A histidine sits in the middle of this binding site, flanked by aromatic rings, an arginine and the face of a helix. It belongs to our target, the PTS sugar transporter subunit IIA from Lactobacillus.

The target's sequence: MAKFTKNDIQLKVEASDCFDAIQKSADLLIASNAITENYVKEIFATYKKFGPYFVIAPGIALAHSRPSKSVRHKAISLITLKSPINFGNKENDPVFIVCVIASTNGNDHIALLKQLGQFLGIRNNIEFLKRAEGQKDVCKIVTLLNKKWEE

Our starting design, a 64-residue minibinder: DENEEIVREFKRQAPRDSDDPDLVRRLVEILREFARSKKHSPAFLRAFAKLLIFELKIDKEERQ

Every structure and every effect on binding here is computed, not measured.

That histidine is the target's His64. The binder lays its third helix across it, while its second helix runs along the target's Ile110, Lys114 and Gln118. Each candidate makes one or two swaps in the best design so far.

## Candidate 1

Q: The binder's Phe44, on the third helix, rests against the target's Ala57, Gly117, Leu120 and Gly121. Does swapping phenylalanine 44 to isoleucine make a better binder?

A: No, it is predicted to be poorer. Of those partners, isoleucine keeps only Gly121. Glycines leave a shallow hollow on a helix, which a broad ring probably covers better.

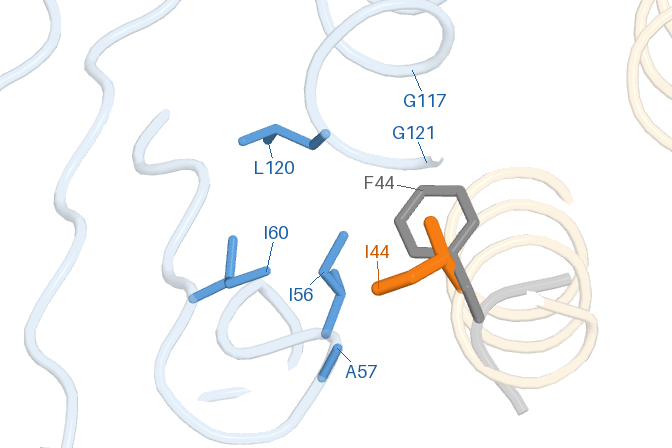
Phenylalanine 44 (gray) to isoleucine (orange), with target residues in blue, including Gly117, Leu120 and Gly121. These views use one predicted model apiece and draw its polar contacts as dashes; the text counts only contacts that most of the models share.

## Candidate 2

Q: The binder's Ala47, one turn along, only grazes the target's Ile56 and Ala57. Consider alanine 47 to arginine: better, worse or equivalent?

A: Better, by prediction, and we keep it. Arginine lies against the target's Ile56, Ala57 and Pro58. Its long hydrocarbon stem seems to reach a loop that alanine hardly can.

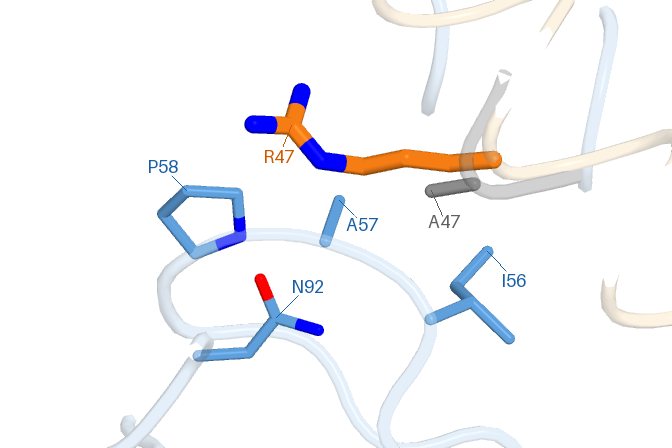
Alanine 47 to arginine, beside the target's Ile56, Ala57 and Pro58.

## Candidate 3

Q: The binder's Glu55, on the third helix, hydrogen-bonds to the target's His64 and His109 and touches Leu113. Gain, loss or no change from glutamate 55 to histidine?

A: A large predicted loss. The new ring touches His109, but both hydrogen bonds disappear. A carboxylate can accept bonds from two donors at once, which histidine apparently cannot imitate here.

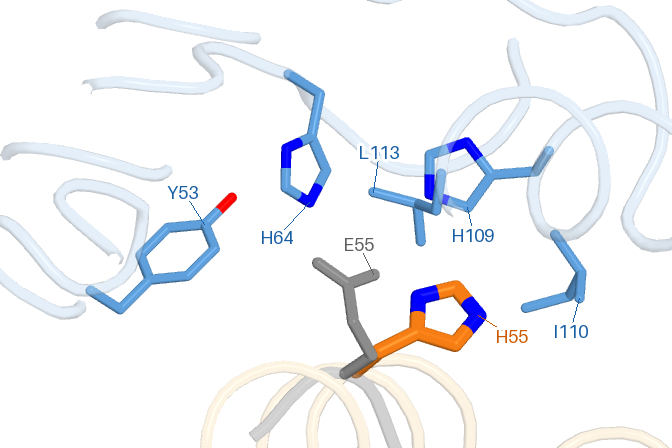
Glutamate 55 to histidine, with the target's His64 and His109.

## Candidate 4

Q: The binder's Arg26, on the second helix, hydrogen-bonds to the target's Asn107, while its Lys50, on the third, now scarcely reaches the target's Glu91. How do arginine 26 to serine and lysine 50 to arginine together affect the bound state?

A: It is stabilised in the model, and both swaps carry forward. Ser26 has no lasting contact, whereas Arg50 forms a salt bridge with Glu91. That bridge is a plausible cause, but neither swap is tested alone.

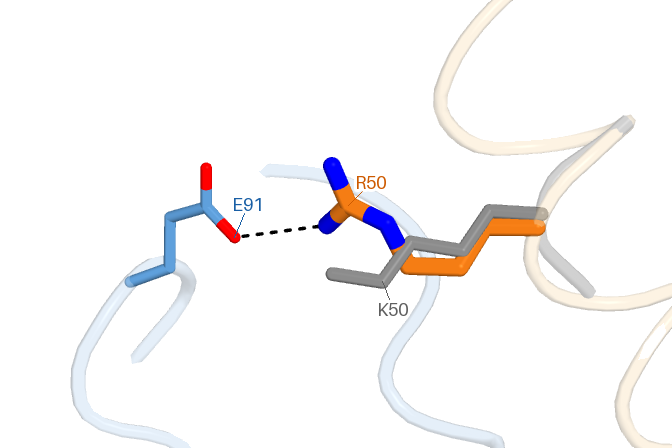
Lysine 50 to arginine, with the target's Glu91.

## Candidate 5

Q: The binder's Arg47 still lies along the target's Ile56, Ala57 and Pro58, and now also makes a salt bridge to Glu91 and a hydrogen bond to Asn92. How does binding shift, if at all, with arginine 47 to leucine?

A: Predicted binding shifts downward. Leucine retains Ile56 and Ala57 but gives up Pro58 and both polar partners, suggesting that arginine's reach and charged tip matter.

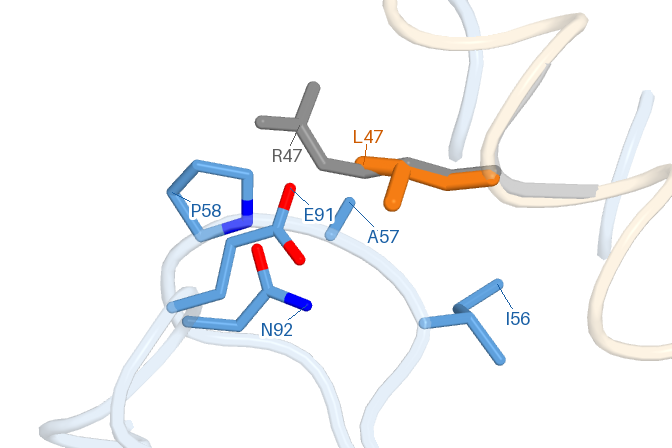
Arginine 47 to leucine, near the target's Pro58, Glu91 and Asn92.

## Candidate 6

Q: The binder's Phe44 currently covers the target's Gly117, Leu120 and Gly121. Does phenylalanine 44 to valine beat the best design so far?

A: No, it is predicted to be far poorer. The binder cannot be placed reliably, so we have no new contacts to read. Valine is probably too small for this patch, and it also favors helices less.

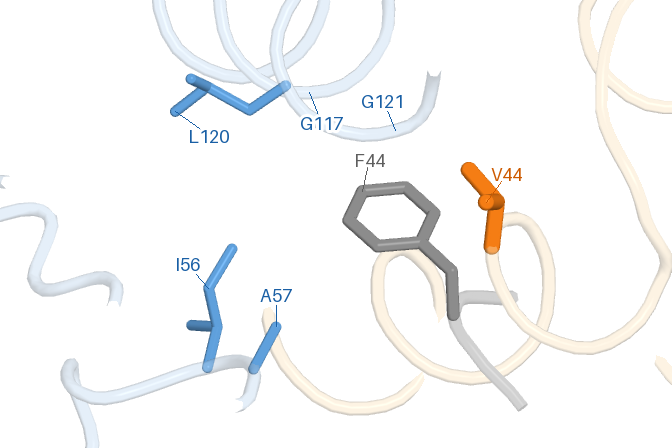
Phenylalanine 44 to valine, with the target's Gly117, Leu120 and Gly121.

## Candidate 7

Q: The binder's Glu55 links the target's His64 and His109. Is glutamate 55 to tyrosine better, worse or equivalent?

A: Much worse, as modelled. Tyrosine leans on the target's Pro67 and His109 without bonding to either histidine, and the binder's Glu62 loses its salt bridge to the target's Lys49. Bulk seems a poor substitute for well-placed hydrogen bonds.

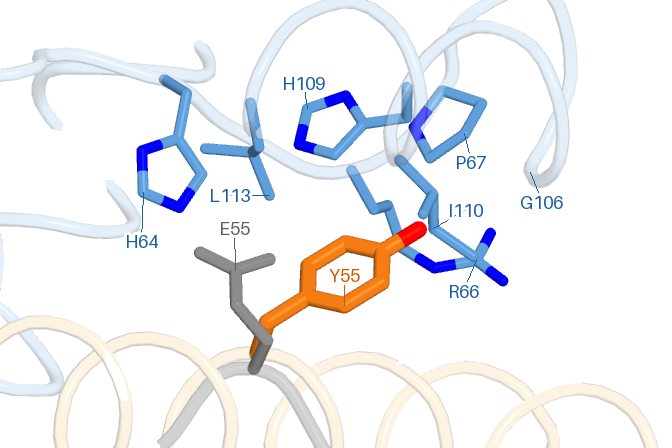
Glutamate 55 to tyrosine, among the target's His64, Pro67 and His109.

## Candidate 8

Q: On the second helix, the binder's Leu23 sits against the target's Ile110. Gain, loss or no change from leucine 23 to tyrosine?

A: A computed loss. Tyrosine still meets Ile110, so the contacts do not explain it. Perhaps an aliphatic chain fits there more easily than a rigid ring.

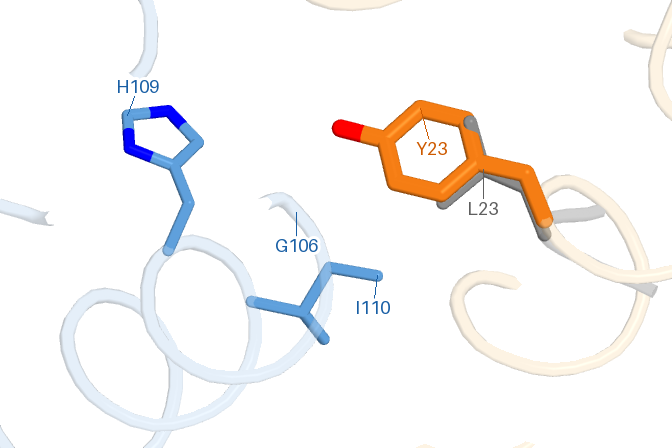
Leucine 23 to tyrosine, near the target's Gly106, His109 and Ile110.

## Candidate 9

Q: Stay with the binder's Leu23 and its target partner, Ile110. What does leucine 23 to glutamate do to the bound state?

A: The modelled complex is destabilised. The contact survives, but it puts a charge beside a hydrophobic side chain, which probably costs glutamate some of its surrounding water.

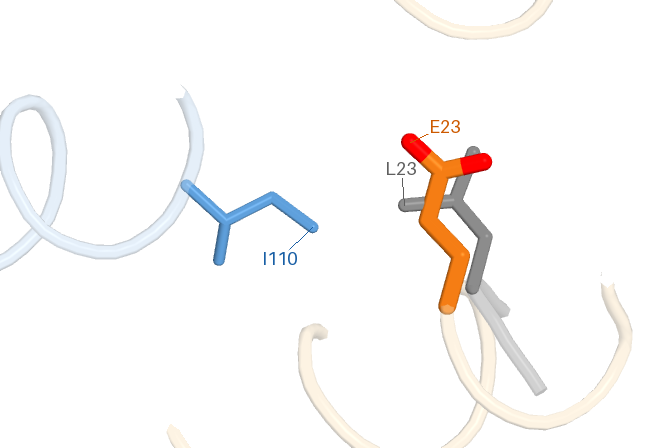
Leucine 23 to glutamate, beside the target's Ile110.

## Candidate 10

Q: Near the end of the third helix, the binder's Glu61 touches the target's Phe50. Which way, if either, does binding move with glutamate 61 to lysine?

A: Predicted binding stays about level, so we retain glutamate. Lysine touches Phe50 too, which suggests that this contact depends on the side chain's carbons more than its charge.

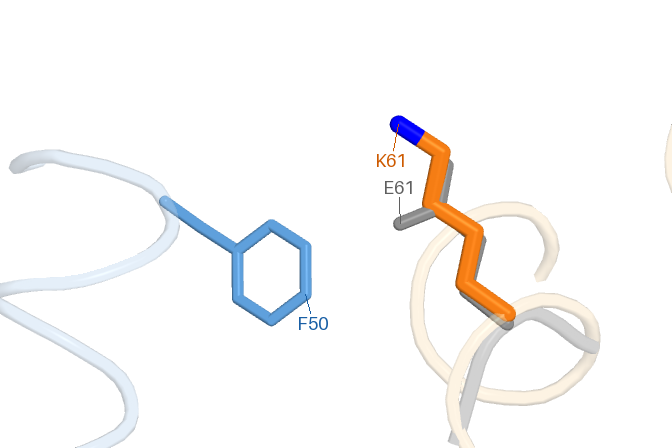
Glutamate 61 to lysine, beside the target's Phe50.

## Candidate 11

Q: The binder's Phe34, on the second helix, covers the target's Lys114, Gly117 and Gln118. Its Glu62 forms a salt bridge with the target's Lys49 and touches Phe50 and Arg66. Do phenylalanine 34 to tyrosine and glutamate 62 to aspartate make a better binder?

A: No, a poorer one is predicted. Tyrosine adds hydrogen bonds to the backbone of Lys114 and Gln118, while the shorter aspartate loses the bridge and only brushes Arg66. This pair alone cannot tell us which swap is responsible.

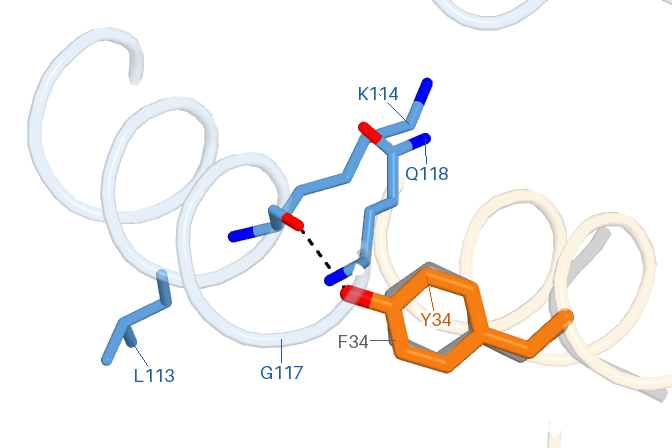
Phenylalanine 34 to tyrosine, with the target's Lys114, Gly117 and Gln118.

## Candidate 12

Q: On the third helix, the binder's Phe48 skims the target's Ile56, Leu113 and Gly117, and its Ile58 nestles against the target's Phe50, Tyr53 and Arg66. Take phenylalanine 48 to arginine with isoleucine 58 to valine: better, worse or equivalent?

A: Far worse in the prediction, with no trustworthy bound arrangement. Arginine may bring charge into a hydrophobic patch, and valine may leave a gap, but we cannot separate the two.

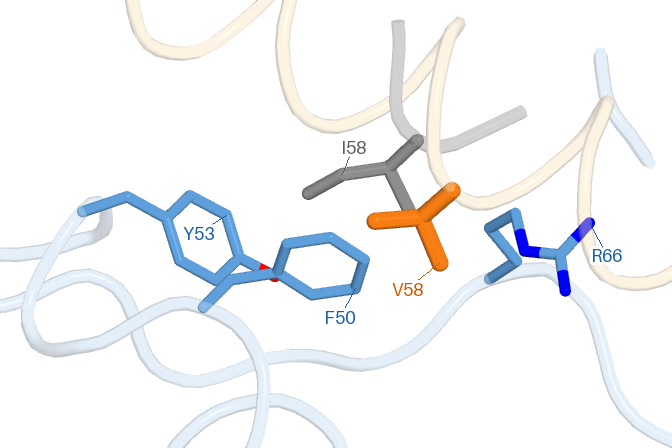
Isoleucine 58 to valine, with the target's Phe50, Tyr53 and Arg66.

## Candidate 13

Q: Return to the binder's Phe44, over the target's Gly117, Leu120 and Gly121. Gain, loss or no change from phenylalanine 44 to serine?

A: A large computed loss, and the binder's placement becomes uncertain. Serine is small and polar. Together with isoleucine and valine, it points to a need for a broad hydrophobic surface here.

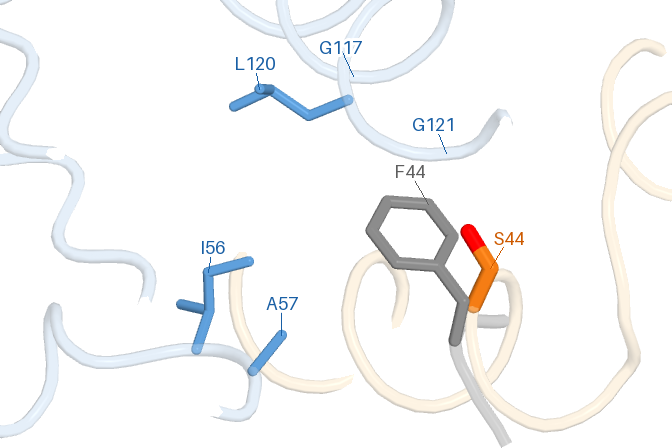
Phenylalanine 44 to serine, near the target's Gly117, Leu120 and Gly121.

## Candidate 14

Q: The binder's Leu52, on the third helix, has no consistent contact with the target. How does leucine 52 to glutamate affect the bound state?

A: It is strongly destabilised in the model. Glutamate finds no steady partner either, so the contacts offer no explanation. Leucine may help hold the binder's own helices together, a job for which a charge is ill suited.

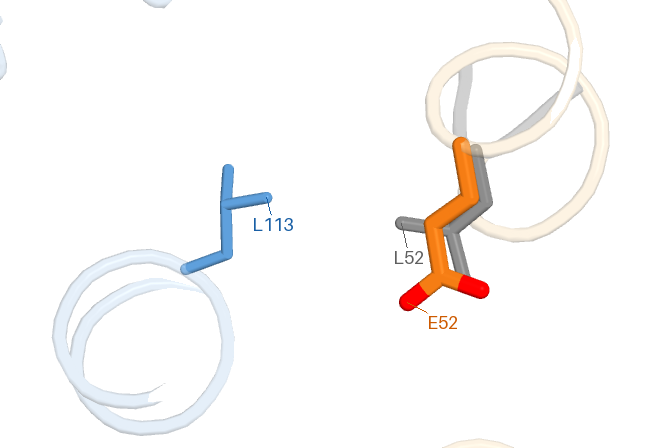
Leucine 52 to glutamate, with the target's Leu113.

## Candidate 15

Q: Recall the hydrogen bonds from the binder's Glu55 to the target's His64 and His109. How does binding shift, if at all, with glutamate 55 to serine?

A: Predicted binding drops sharply. Serine merely grazes the target's Tyr53 and His64. Although it can form hydrogen bonds, it appears too short to span the histidines.

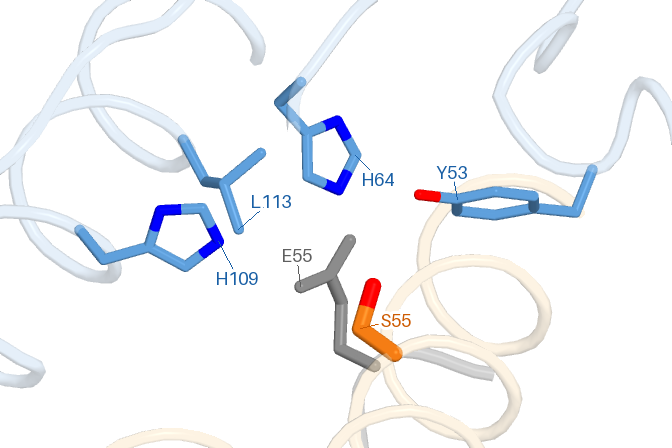
Glutamate 55 to serine, with the target's Tyr53, His64 and His109.

## Candidate 16

Q: The binder's Phe54, on the third helix, rests on the target's Tyr53, and its Glu62 meets the target's Lys49, Phe50 and Arg66. Do phenylalanine 54 to lysine and glutamate 62 to tryptophan improve on the best design so far?

A: No, we expect a poorer binder. Lysine keeps Tyr53, and tryptophan keeps Phe50 and Arg66, but the salt bridge to Lys49 goes. Losing either that charge pair or the ring at 54 could account for it.

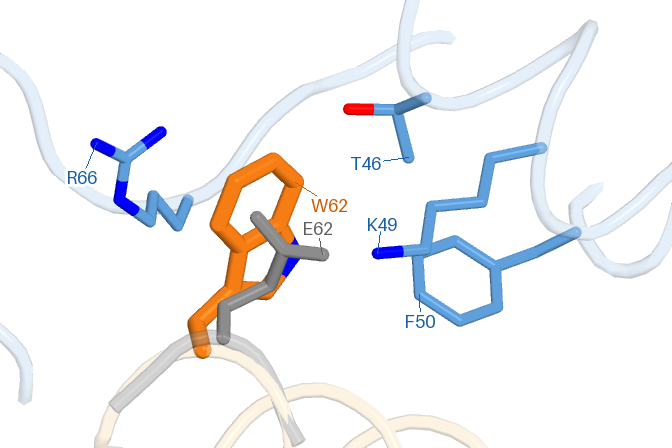
Glutamate 62 to tryptophan, near the target's Lys49, Phe50 and Arg66.

## Candidate 17

Q: The binder's Phe34 lies on the target's Lys114, Gly117 and Gln118. Is phenylalanine 34 to tyrosine, by itself, better, worse or equivalent?

A: Worse, by prediction. Tyrosine keeps those contacts and again bonds to the backbone of Lys114 and Gln118, so the contacts alone would mislead us. Burying the hydroxyl may cost more than its bonds repay. This swap could also explain candidate 11, leaving aspartate's effect unknown.

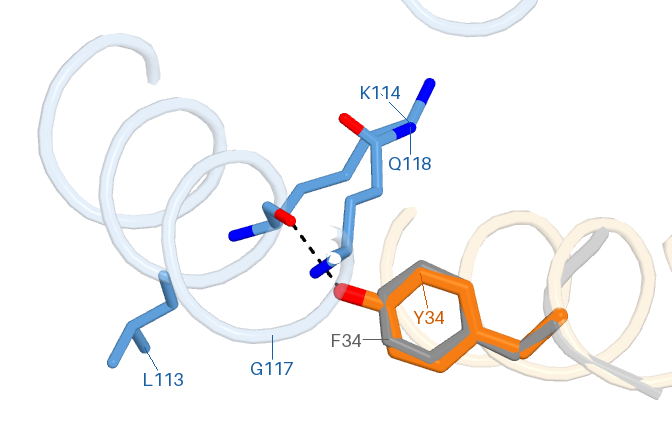
Phenylalanine 34 to tyrosine, beside the target's Leu113, Lys114, Gly117 and Gln118.

## Candidate 18

Q: Midway along the third helix, the binder's Leu51 touches the target's Tyr53 and Ile56. Gain, loss or no change from leucine 51 to phenylalanine?

A: A predicted gain, which we keep. The ring holds both partners and also reaches the target's Phe54, His64 and Leu113. It likely fills a pocket that leucine leaves partly empty.

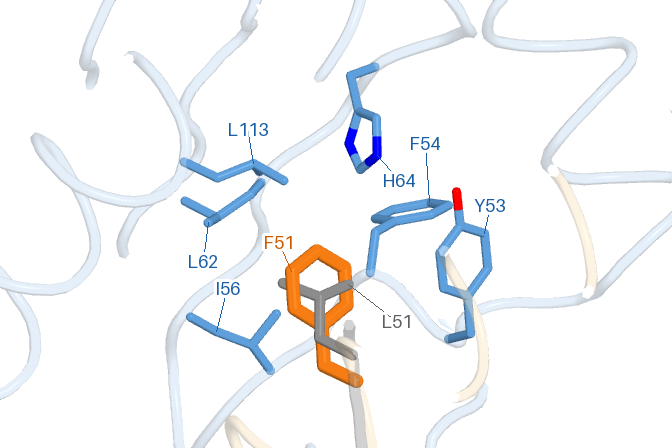
Leucine 51 to phenylalanine, among the target's Tyr53, Phe54, Ile56, His64 and Leu113.

## Candidate 19

Q: The binder's Asp1, at the tip of the chain, has no regular target partner, and its Leu23 touches the target's Ile110. What do aspartate 1 to serine and leucine 23 to methionine do to the bound state?

A: The model has it stabilised, and both swaps stay. Ser1 remains unengaged and Met23 meets Ile110, so the contacts reveal no cause. Flexible, nonpolar methionine may fit more snugly, but removing a charge at position 1 could also contribute.

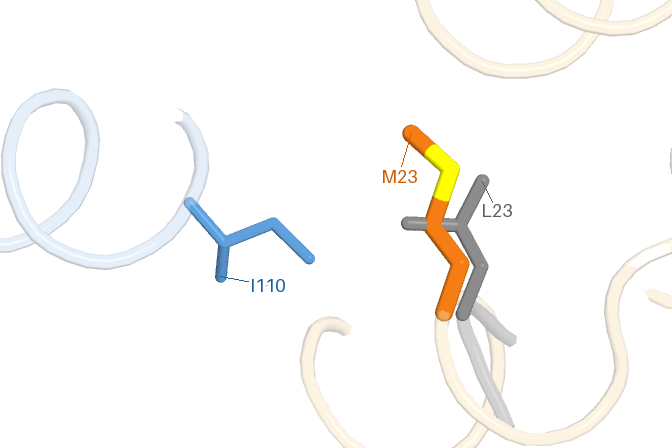
Leucine 23 to methionine, beside the target's Ile110.

## What the target wants

The best design overall is candidate 19: SENEEIVREFKRQAPRDSDDPDMVRSLVEILREFARSKKHSPAFLRRFARFLIFELKIDKEERQ

It differs from the start by Ser1, Met23, Ser26, Arg47, Arg50 and Phe51. It is predicted to bind far better, and its interface is modelled with confidence.

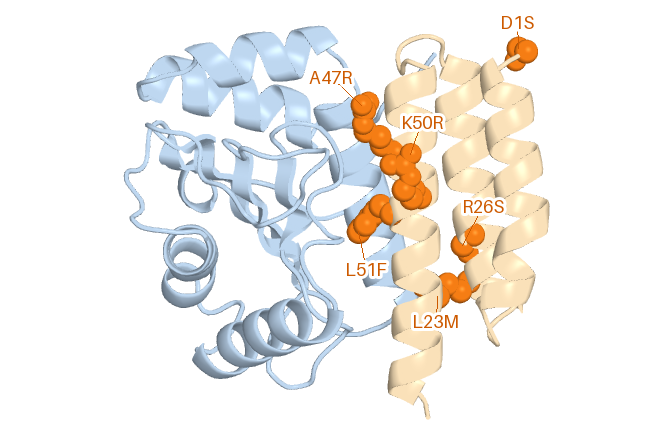
The final complex, with the target pale blue, the binder pale orange and side chains that differ from the start as orange spheres.

At the centre, the predictions favor glutamate at binder position 55, bonded to the target's His64 and His109. Around it they favor phenylalanine at 51 for the neighbouring pocket, and at 34 and 44 for the helix face bearing the target's Gly117 and Gly121. Position 23 seems to want a nonpolar, non-aromatic chain against the target's Ile110.

At the rim, they favor arginine at binder position 47 and, less certainly, at 50, both paired with the target's Glu91. The binder's Glu62 keeps its bridge to the target's Lys49, though its value is never isolated, and position 61 tolerates either charge.

The predictions argue against shrinking the binder's Phe44, replacing its Glu55, adding a hydroxyl to its Phe34, or putting a negative charge at 23 or 52, even though the latter makes no lasting contact with the target.